# Design review: a nanobody against a bacterial YdhG-like protein

The target is a bacterial YdhG-like domain-containing protein, and the binder is a 116-residue nanobody (VHH).

Target sequence: MKAFQSNAVHSVFNHYPERYKKLLLTLRALIFDVASKTEGVGSMTETLKWGQPSYLTLETGSGTTIRLDRFGDSHVAIFFHCQTTLVDTFRTLFPELNYSKNRAIVLDPKADLPTDELSICIEMSLTYKLRKKR

Starting nanobody: QLQLVESGGGLVQAGGSLRLSCTASGSVEYMGWFRQGPGKEREFVAVIEVEDGSTYYVDSVKGRFTISRDNAKNTLYLQMNSLKSEDTAVYYCAASKSSYDRRLYWGKGTRVTVSS

Folding the sequences together gives this model.
């Protein structure tokens, strides 16, 4: 597992209820894994935005911010920048996933994780600005 | 209504290669391939964004499959190399007209069988 880049982010993960923490840590690991395998992304910056773990491509400017948090009373969400077309594209490609408006994929911590689909969604987000510059 | 016609499926030995083709009847924003193996749900394989040529692949096919497109012929290709028995599936061409449409259009599928 990648070491936390700040004590503040580490503390946020430690305070999640156990029923969400495993999934949130798995999503964190997936973000770093996809970034390491994707040309042009470089090193991820991990920080807090509005108290939420947030993952930025500050080194390269390759993509848009991904955020993780609890969602509602019983779910977890991975959040994408709402002013992009990302979630619309995800809905088209992966209609079986659950979404919230134009900003999130919503995940049940008790369900199997759709790792292949999420990896593609993450890759699209982390390379979003590379596509726009073309 | 957008129509998609696939071809190129067949029987091949493990380690072999096949090339699938799909021709679209109209303009598309994304074109790609999904597959459905025996007893499995349909899964994403690869997609190309028509405007900028960006490609995305499921991990299990990276390095072995290449998606490409001939824009003049409105034809999508999937070059499948180093085929494995787990690649046995019906391969479906899929396309999106627009992200605002939120709909994939599907071909009828072409069968690929990889014998060991």
């Amino acid at each position: 597992m990648k070491a936390f880049q700040s004590n503040a982010v580490h503390s946020v993960f430690n305070h999640y209820p156990e029923r969400y923490k495993k999934l949130l840590l798995t999503l964190r690991a997936l973000i770093f894994d996809v970034a390491s395998k994707t040309e042009g992304v470089g090193s991820m910056t991990e920080t807090l935005k509005w108290g939420q773990p947030s993952y930025l491509t500050l080194e390269t400017g390759s993509g848009t911010t991904i955020r993780l948090d609890r969602f509602g009373d019983s779910h977890v969400a991975i959040f994408f920048h709402c002013q992009t077309t990302l979630v619309d594209t995800f809905r088209t490609l992966f209609p079986e996933l659950n979404y919230s408006k134009n900003r999130a994929i919503v995940l049940d911590p008790k369900a199997d994780l759709p790792t292949d689909e999420l990896s593609i969604c993450i890759e699209m987000s982390l390379t979003y600005k590379l596509r726009k510059k073309r | 209504q957008l129509q998609l016609v696939e071809s190129g499926g067949g029987l091949v030995q493990a380690g072999g290669s096949l090339r699938l083709s799909c021709t679209a009847s109209g303009s598309v924003e994304y074109m790609g391939w999904f597959r459905q193996g025996p007893g499995k749900e349909r899964e994403f394989v690869a997609v190309i964004e028509v405007e900028d040529g960006s490609t995305y692949y499921v991990d299990s096919v990276k390095g072995r499959f290449t998606i490409s497109r001939d824009n003049a012929k409105n034809t999508l290709y999937l070059q499948m190399n180093s085929l494995k028995s787990e690649d046995t599936a019906v391969y479906y061409c899929a396309a999106s007209k627009s992200s605002y449409d939120r709909r994939l259009y599907w071909g009828k599928g072409t069968r690929v069988t990889v014998s060991s």

The site is mostly helical and spans two stretches of the target. One runs from T85 to F94, with threonines, the charged D88 and R91, and the hydrophobic L93 and F94. The other runs from D116 to R134, where I120 and M124 lie among acidic and basic residues. Numbering is sequential along each chain and follows no antibody scheme.

All structures and outcomes here are computed, and none is measured. Each design makes one replacement in the working design, meaning the best nanobody so far.

## 1. Y30N

Binder Y30, in the first hypervariable loop (CDR1), rests against target T89. In comparison to the starting nanobody, the binder carrying Y30N shows a large predicted loss of affinity. The model cannot place it on the target with confidence. Asparagine is small and polar, so it probably covers this surface poorly. Y30 stays.

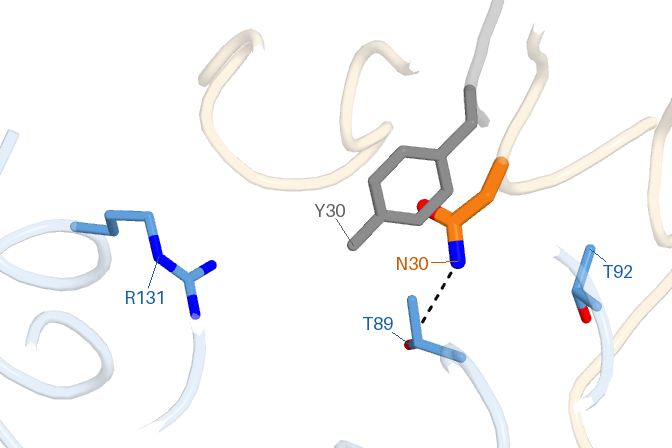
Y30N near target T89, T92 and R131, with the old side chain in gray, the new one in orange and target residues in blue. Only one of the repeated predictions is pictured each time, with dashes for its possible hydrogen bonds; a bond that most other predictions lack is treated as absent in the text.

## 2. S99I

Binder S99, in CDR3, lies against target D88. Under the S99I variant, interaction with the target is predicted to be strongly favoured. I99 keeps the D88 contact, reaches target T85 and T89, and makes a backbone hydrogen bond to target T92. The larger, nonpolar side chain likely suits the threonine methyl groups along this helix. S99I enters the working design.

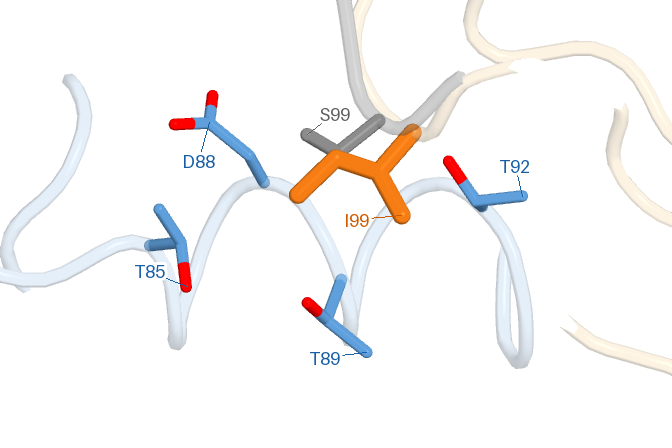
S99I with target T85, D88, T89 and T92.

## 3. Y56M

Binder Y56, just past CDR2, sits on target E123 and M124 and hydrogen bonds to target R131. Y56M versus the working design: much weaker predicted binding. Methionine touches all three residues but makes no hydrogen bond. The cost could come from that bond or from trading a rigid ring for a flexible chain, and this design alone cannot separate the two. Y56 is kept.

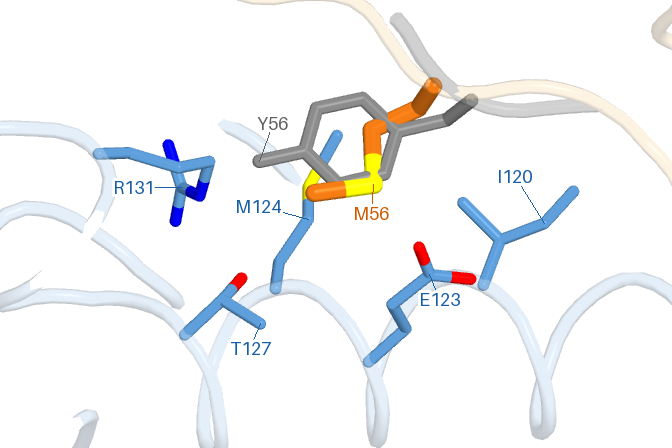
Y56M with target I120, E123, M124, T127 and R131.

## 4. L104V

Binder L104, near the end of CDR3, leans on target T92. The predicted affinity of L104V marks a steep decline from the working design. No reliable binding arrangement emerges. Valine is still hydrophobic, but it is shorter and branches next to the backbone, so it may fail to fill the space that leucine occupies. L104 remains.

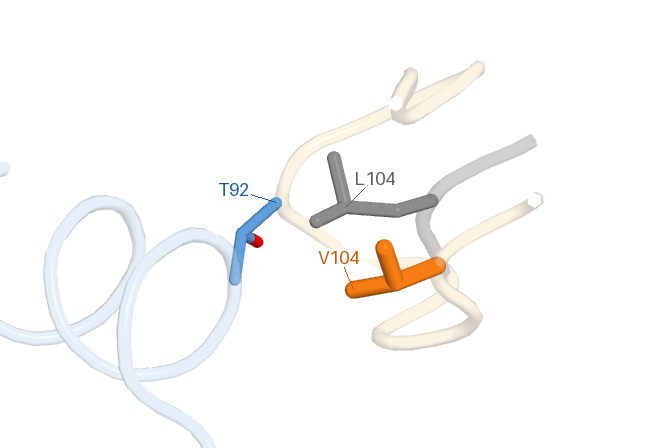
L104V beside target T92.

## 5. R102K

Binder R102, in CDR3, lies against target R91 despite their shared positive charge. Against the working design, the R102K variant loses on predicted affinity. Lysine holds no persistent contact with the target. Since the charge is unchanged, the difference probably lies in arginine's flat guanidinium group, which can stack against another arginine. The replacement is dropped.

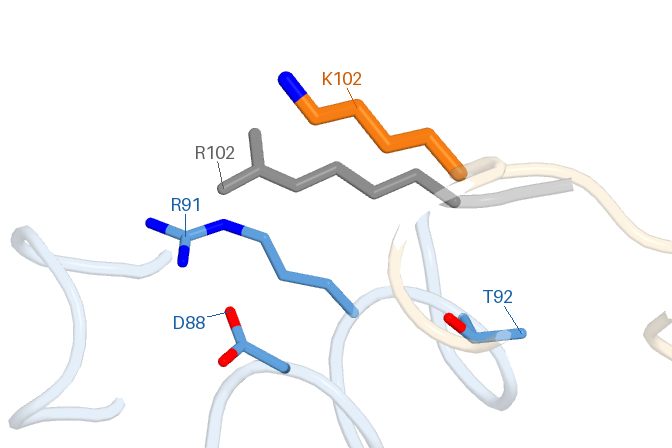
R102K with target D88, R91 and T92.

## 6. S96D

Binder S96, at the base of CDR3, only grazes target T92. The computed verdict on S96D is a large loss. The variant has no dependable placement on the target. With so little direct contact to lose, a plausible cause is that the added charge and bulk disturb the loop. Serine stays.

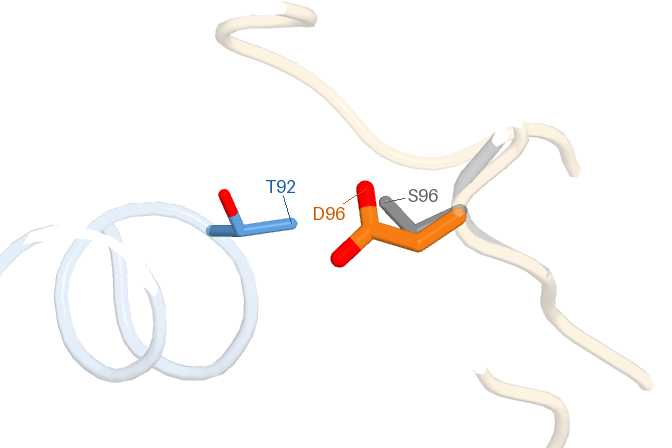
S96D laid onto the earlier design's pose, beside target T92.

## 7. S54G

Binder S54, in CDR2, touches target R131. In comparison to the working design, the binder carrying S54G shows essentially no change in predicted affinity. Glycine just brushes target R134, while binder Y56 gains a hydrogen bond to target T127. Either the serine contributes little or the new bond offsets its removal. The working design keeps S54.

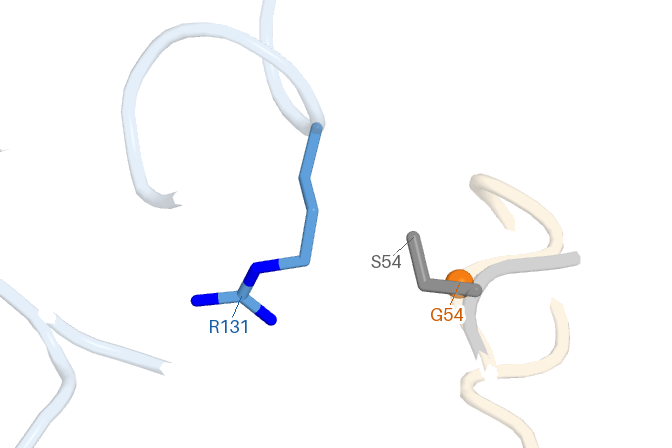
S54G beside target R131.

## 8. R103Y

Binder R103, in CDR3, makes only marginal contact with target T92. Under the R103Y variant, interaction with the target is expected to be about the same. Tyrosine is just as peripheral to T92, which suggests that the interface does not depend on a positive charge here. R103 is retained.

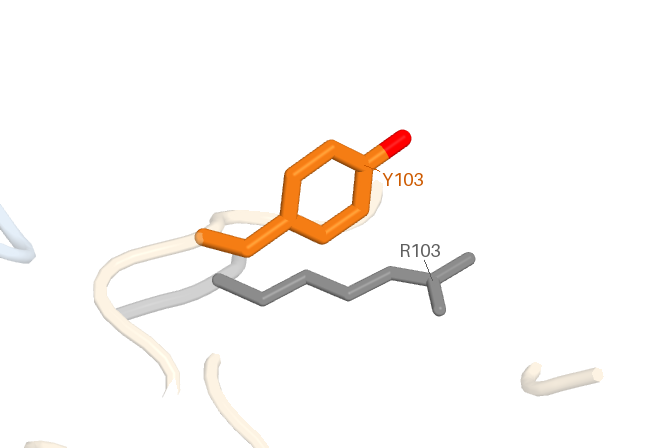
R103Y, with no target residue close enough to be drawn.

## 9. Y30S

Serine replaces binder Y30, whose ring lies on target T89. Y30S versus the working design: far weaker in the prediction. The model finds no convincing bound position. As with asparagine, a small polar side chain seems unable to stand in for the ring's nonpolar surface, and the replacement is set aside.

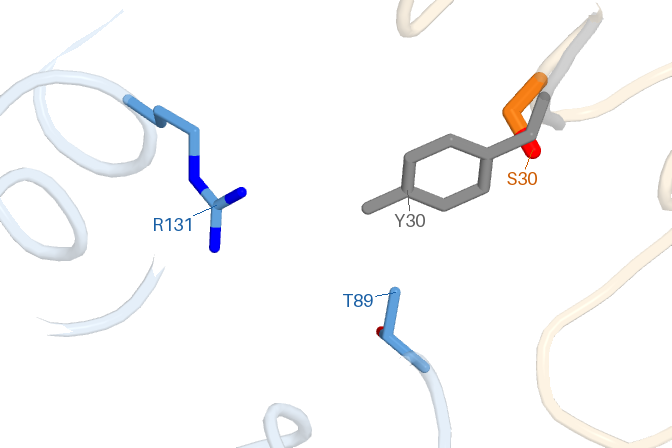
Y30S laid onto the earlier design's pose, with target T89 and R131.

## 10. R102D

Aspartate reverses the charge of binder R102, which sits against target R91. For R102D, modelled affinity declines sharply from the working design. The complex is too uncertain for its contacts to be read. An acid might seem a natural partner for R91, but aspartate is short and may be repelled by nearby target D88. R102 stays.

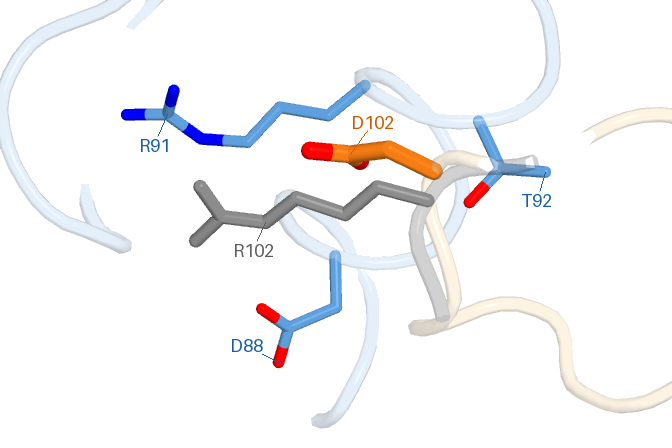
R102D laid onto the earlier design's pose, with target D88, R91 and T92.

## 11. E49Y

Binder E49, at the start of CDR2, forms a salt bridge with target R131 in the starting nanobody but has no stable contact in the working design. Against that design, the E49Y variant wins on predicted affinity. Y49 lies along R131 and hydrogen bonds to it, probably because tyrosine offers arginine both a flat face and a polar tip.

The surrounding interface also shifts. Binder Y30, F34 and F44 gain contact with target L93 as binder V47 loses it, and binder I99 gives up its contact with target T89 and its backbone bond to T92. Some of the benefit may come from this resettling. The working design is now E49Y/S99I.

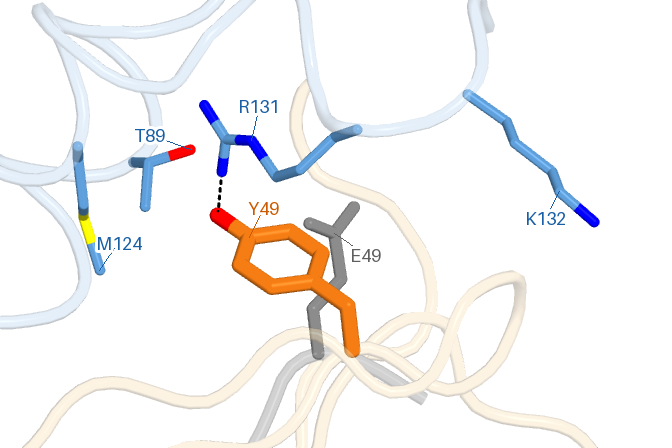
E49Y with target T89, M124, R131 and K132.

## 12. R102G

In this working design, binder R102 forms a salt bridge with target D88 as well as touching target R91. The computed verdict on R102G is a loss. Glycine gives up both interactions and only skims target T92. Their removal is the likely cost, in keeping with the lysine and aspartate results. Arginine is kept.

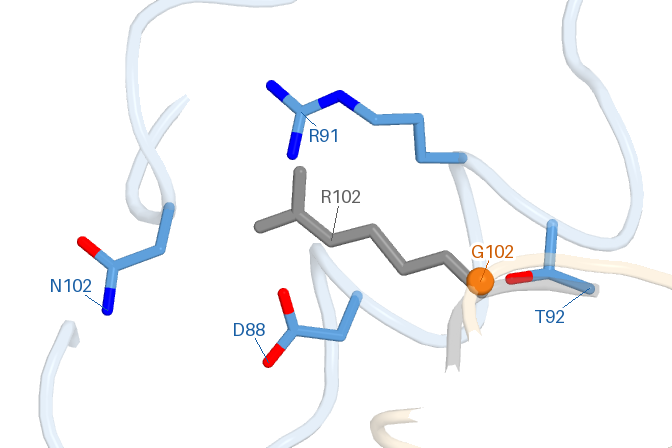
Binder R102G with target D88, R91, T92 and N102.

## 13. R103F

Phenylalanine replaces binder R103, which scarcely reaches target T92. In comparison to the working design, the binder carrying R103F shows a large loss of predicted affinity. Its position on the target is unresolved. The contacts do not explain why tyrosine is tolerated and phenylalanine is not. The hydroxyl may matter, but the two designs also differ at binder position 49. R103 remains.

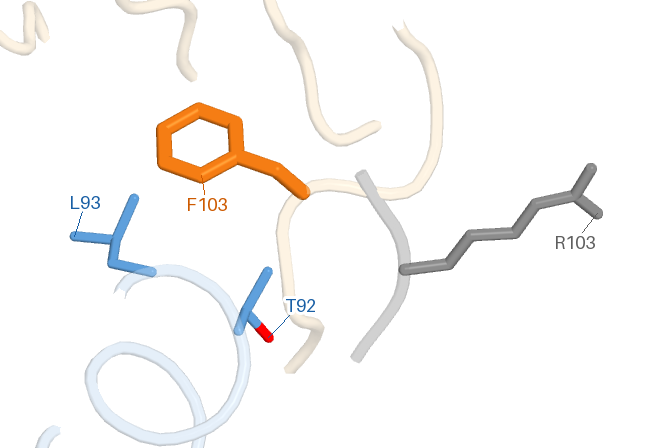
R103F laid onto the earlier design's pose, with target T92 and L93.

## 14. Y56Q

Binder Y56 now covers target E123, M124 and R131 and hydrogen bonds to target T127. Under the Y56Q variant, interaction with the target is predicted to be strongly disfavoured. The model yields no trustworthy complex. Glutamine can form hydrogen bonds, so the result suggests that this ability cannot make up for the ring's broad surface. Y56 stays.

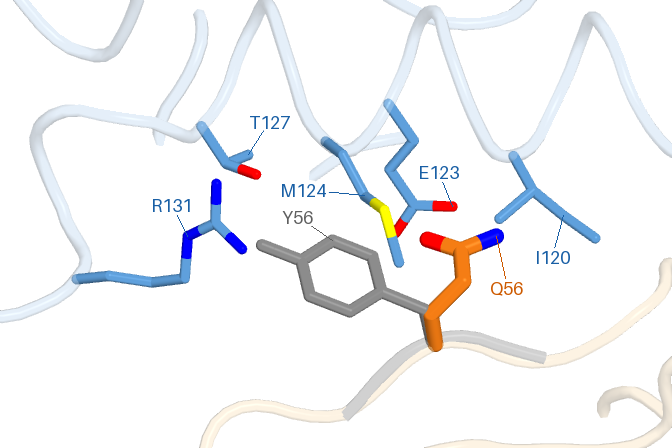
Y56Q laid onto the earlier design's pose, with target I120, E123, M124, T127 and R131.

## 15. Y56E

Glutamate takes the place of binder Y56 among target E123, M124, T127 and R131. Y56E versus the working design: much weaker modelled binding. No well-defined bound state appears. Any attraction to R131 is probably outweighed by losing the ring and placing an acid beside E123. The working design is unchanged.

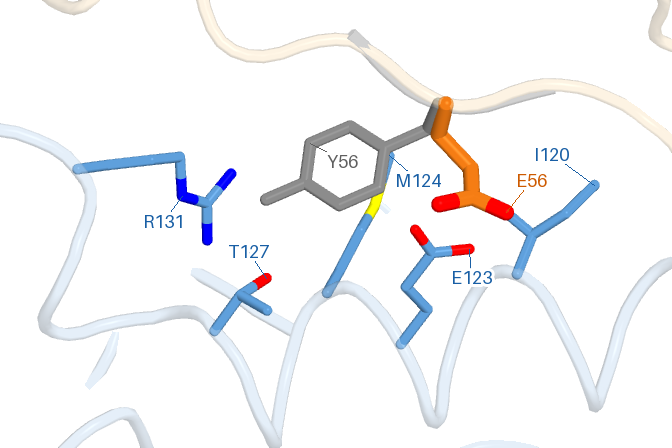
Y56E laid onto the earlier design's pose, with target I120, E123, M124, T127 and R131.

## 16. L104T

Threonine replaces binder L104, which rests on target T92. The predicted affinity of L104T falls far below that of the working design. T104 hydrogen bonds to the backbone of T92, and binder Y30 also gains a bond to T92. However, Y30 leaves target T89, and binder Y56 no longer lies against target R131. The new bonds apparently do not repay the lost packing. Threonine shares valine's short, branched shape, so both results point to a need for leucine's reach. L104 is kept.

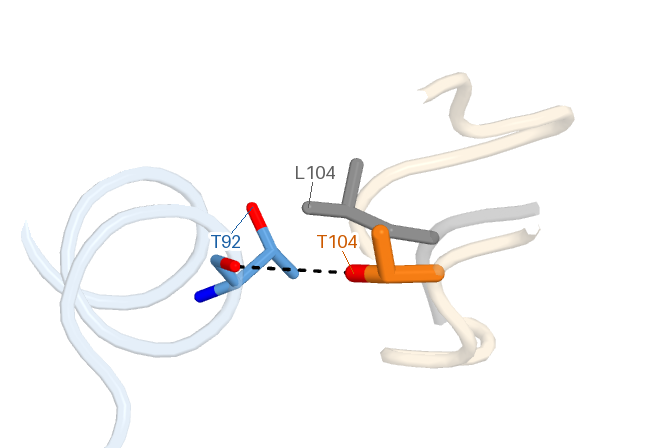
L104T beside target T92.

## 17. Y30L

Binder Y30 now contacts both T89 and L93 on the target. Against the working design, the Y30L variant comes out ahead on predicted affinity. Leucine itself only brushes T89, so its own contacts do not explain the gain. Elsewhere, binder V47 returns to target L93, binder D52 settles against target R134, and binder I99 recovers its backbone bond to target T92. A compact hydrophobic residue may let these neighbours seat better while preserving nonpolar bulk that asparagine and serine lack. Y30L joins the working design.

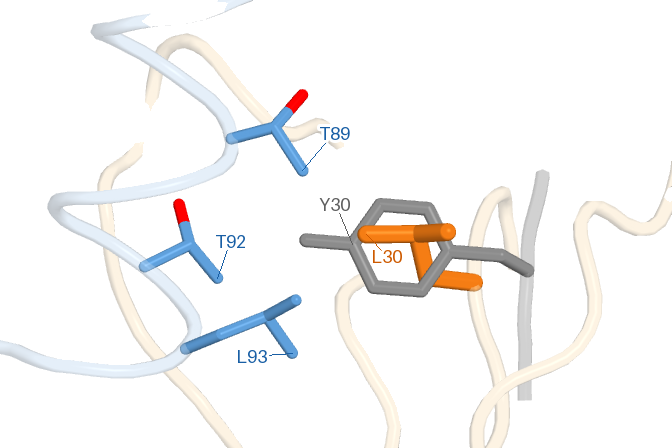
Y30L with target T89, T92 and L93.

## 18. Y56F

Binder Y56 lies across target E123, M124 and R131, with hydrogen bonds to both target T127 and R131. The computed verdict on Y56F is roughly neutral. Phenylalanine preserves the packing and loses both bonds. Read alongside methionine, glutamine and glutamate, this suggests that the aromatic ring supplies most of the position's value. The working design retains Y56.

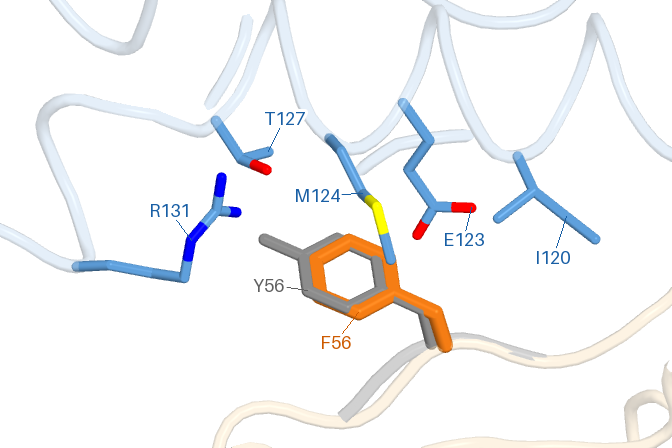
Y56F with target I120, E123, M124, T127 and R131.

## The resulting nanobody

The best design overall is Y30L/E49Y/S99I. It is predicted to bind far better than the starting nanobody, and its interface is modelled with confidence.

Final sequence: QLQLVESGGGLVQAGGSLRLSCTASGSVELMGWFRQGPGKEREFVAVIYVEDGSTYYVDSVKGRFTISRDNAKNTLYLQMNSLKSEDTAVYYCAASKSIYDRRLYWGKGTRVTVSS

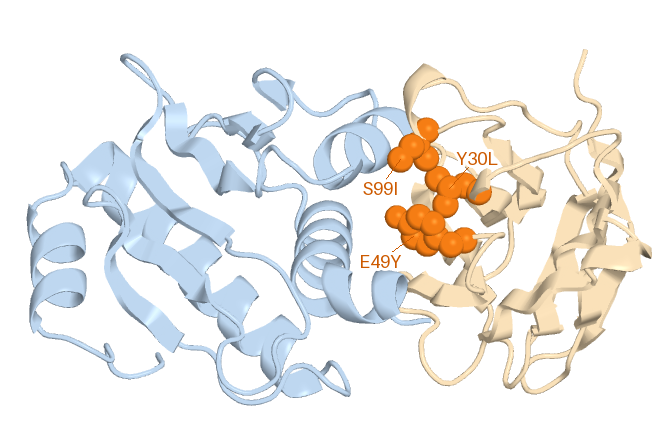
The whole final complex, with the target in pale blue, the binder in pale orange and the Y30L/E49Y/S99I side chains as orange spheres.

## What this target wants from a binder

Along the target helix from T85 to L93, the predictions favour sizeable aliphatic side chains on the binder: isoleucine at 99 and leucine at 30 and 104. They also favour arginine at binder position 102, where it can pair with target D88 and lie against R91.

On the other stretch, they favour aromatic rings: tyrosine at binder position 49 against target R131, and tyrosine or phenylalanine at 56 over target E123, M124 and R131. In the final model, binder F44 also covers target L93, F94 and I120, and binder K62 pairs with target E123, though no replacement tests either position.

The predictions disfavour small polar residues at binder position 30, short branched ones at 104, nonaromatic ones at 56, aspartate at 96, and lysine, glycine or especially aspartate at 102. Glycine at 54 and tyrosine at 103 appear tolerated, but S96D and R103F warn that a position with little target contact is not necessarily free to change. Overall, the predictions favour preserving shape and packing ahead of adding hydrogen bonds or nominally complementary charges.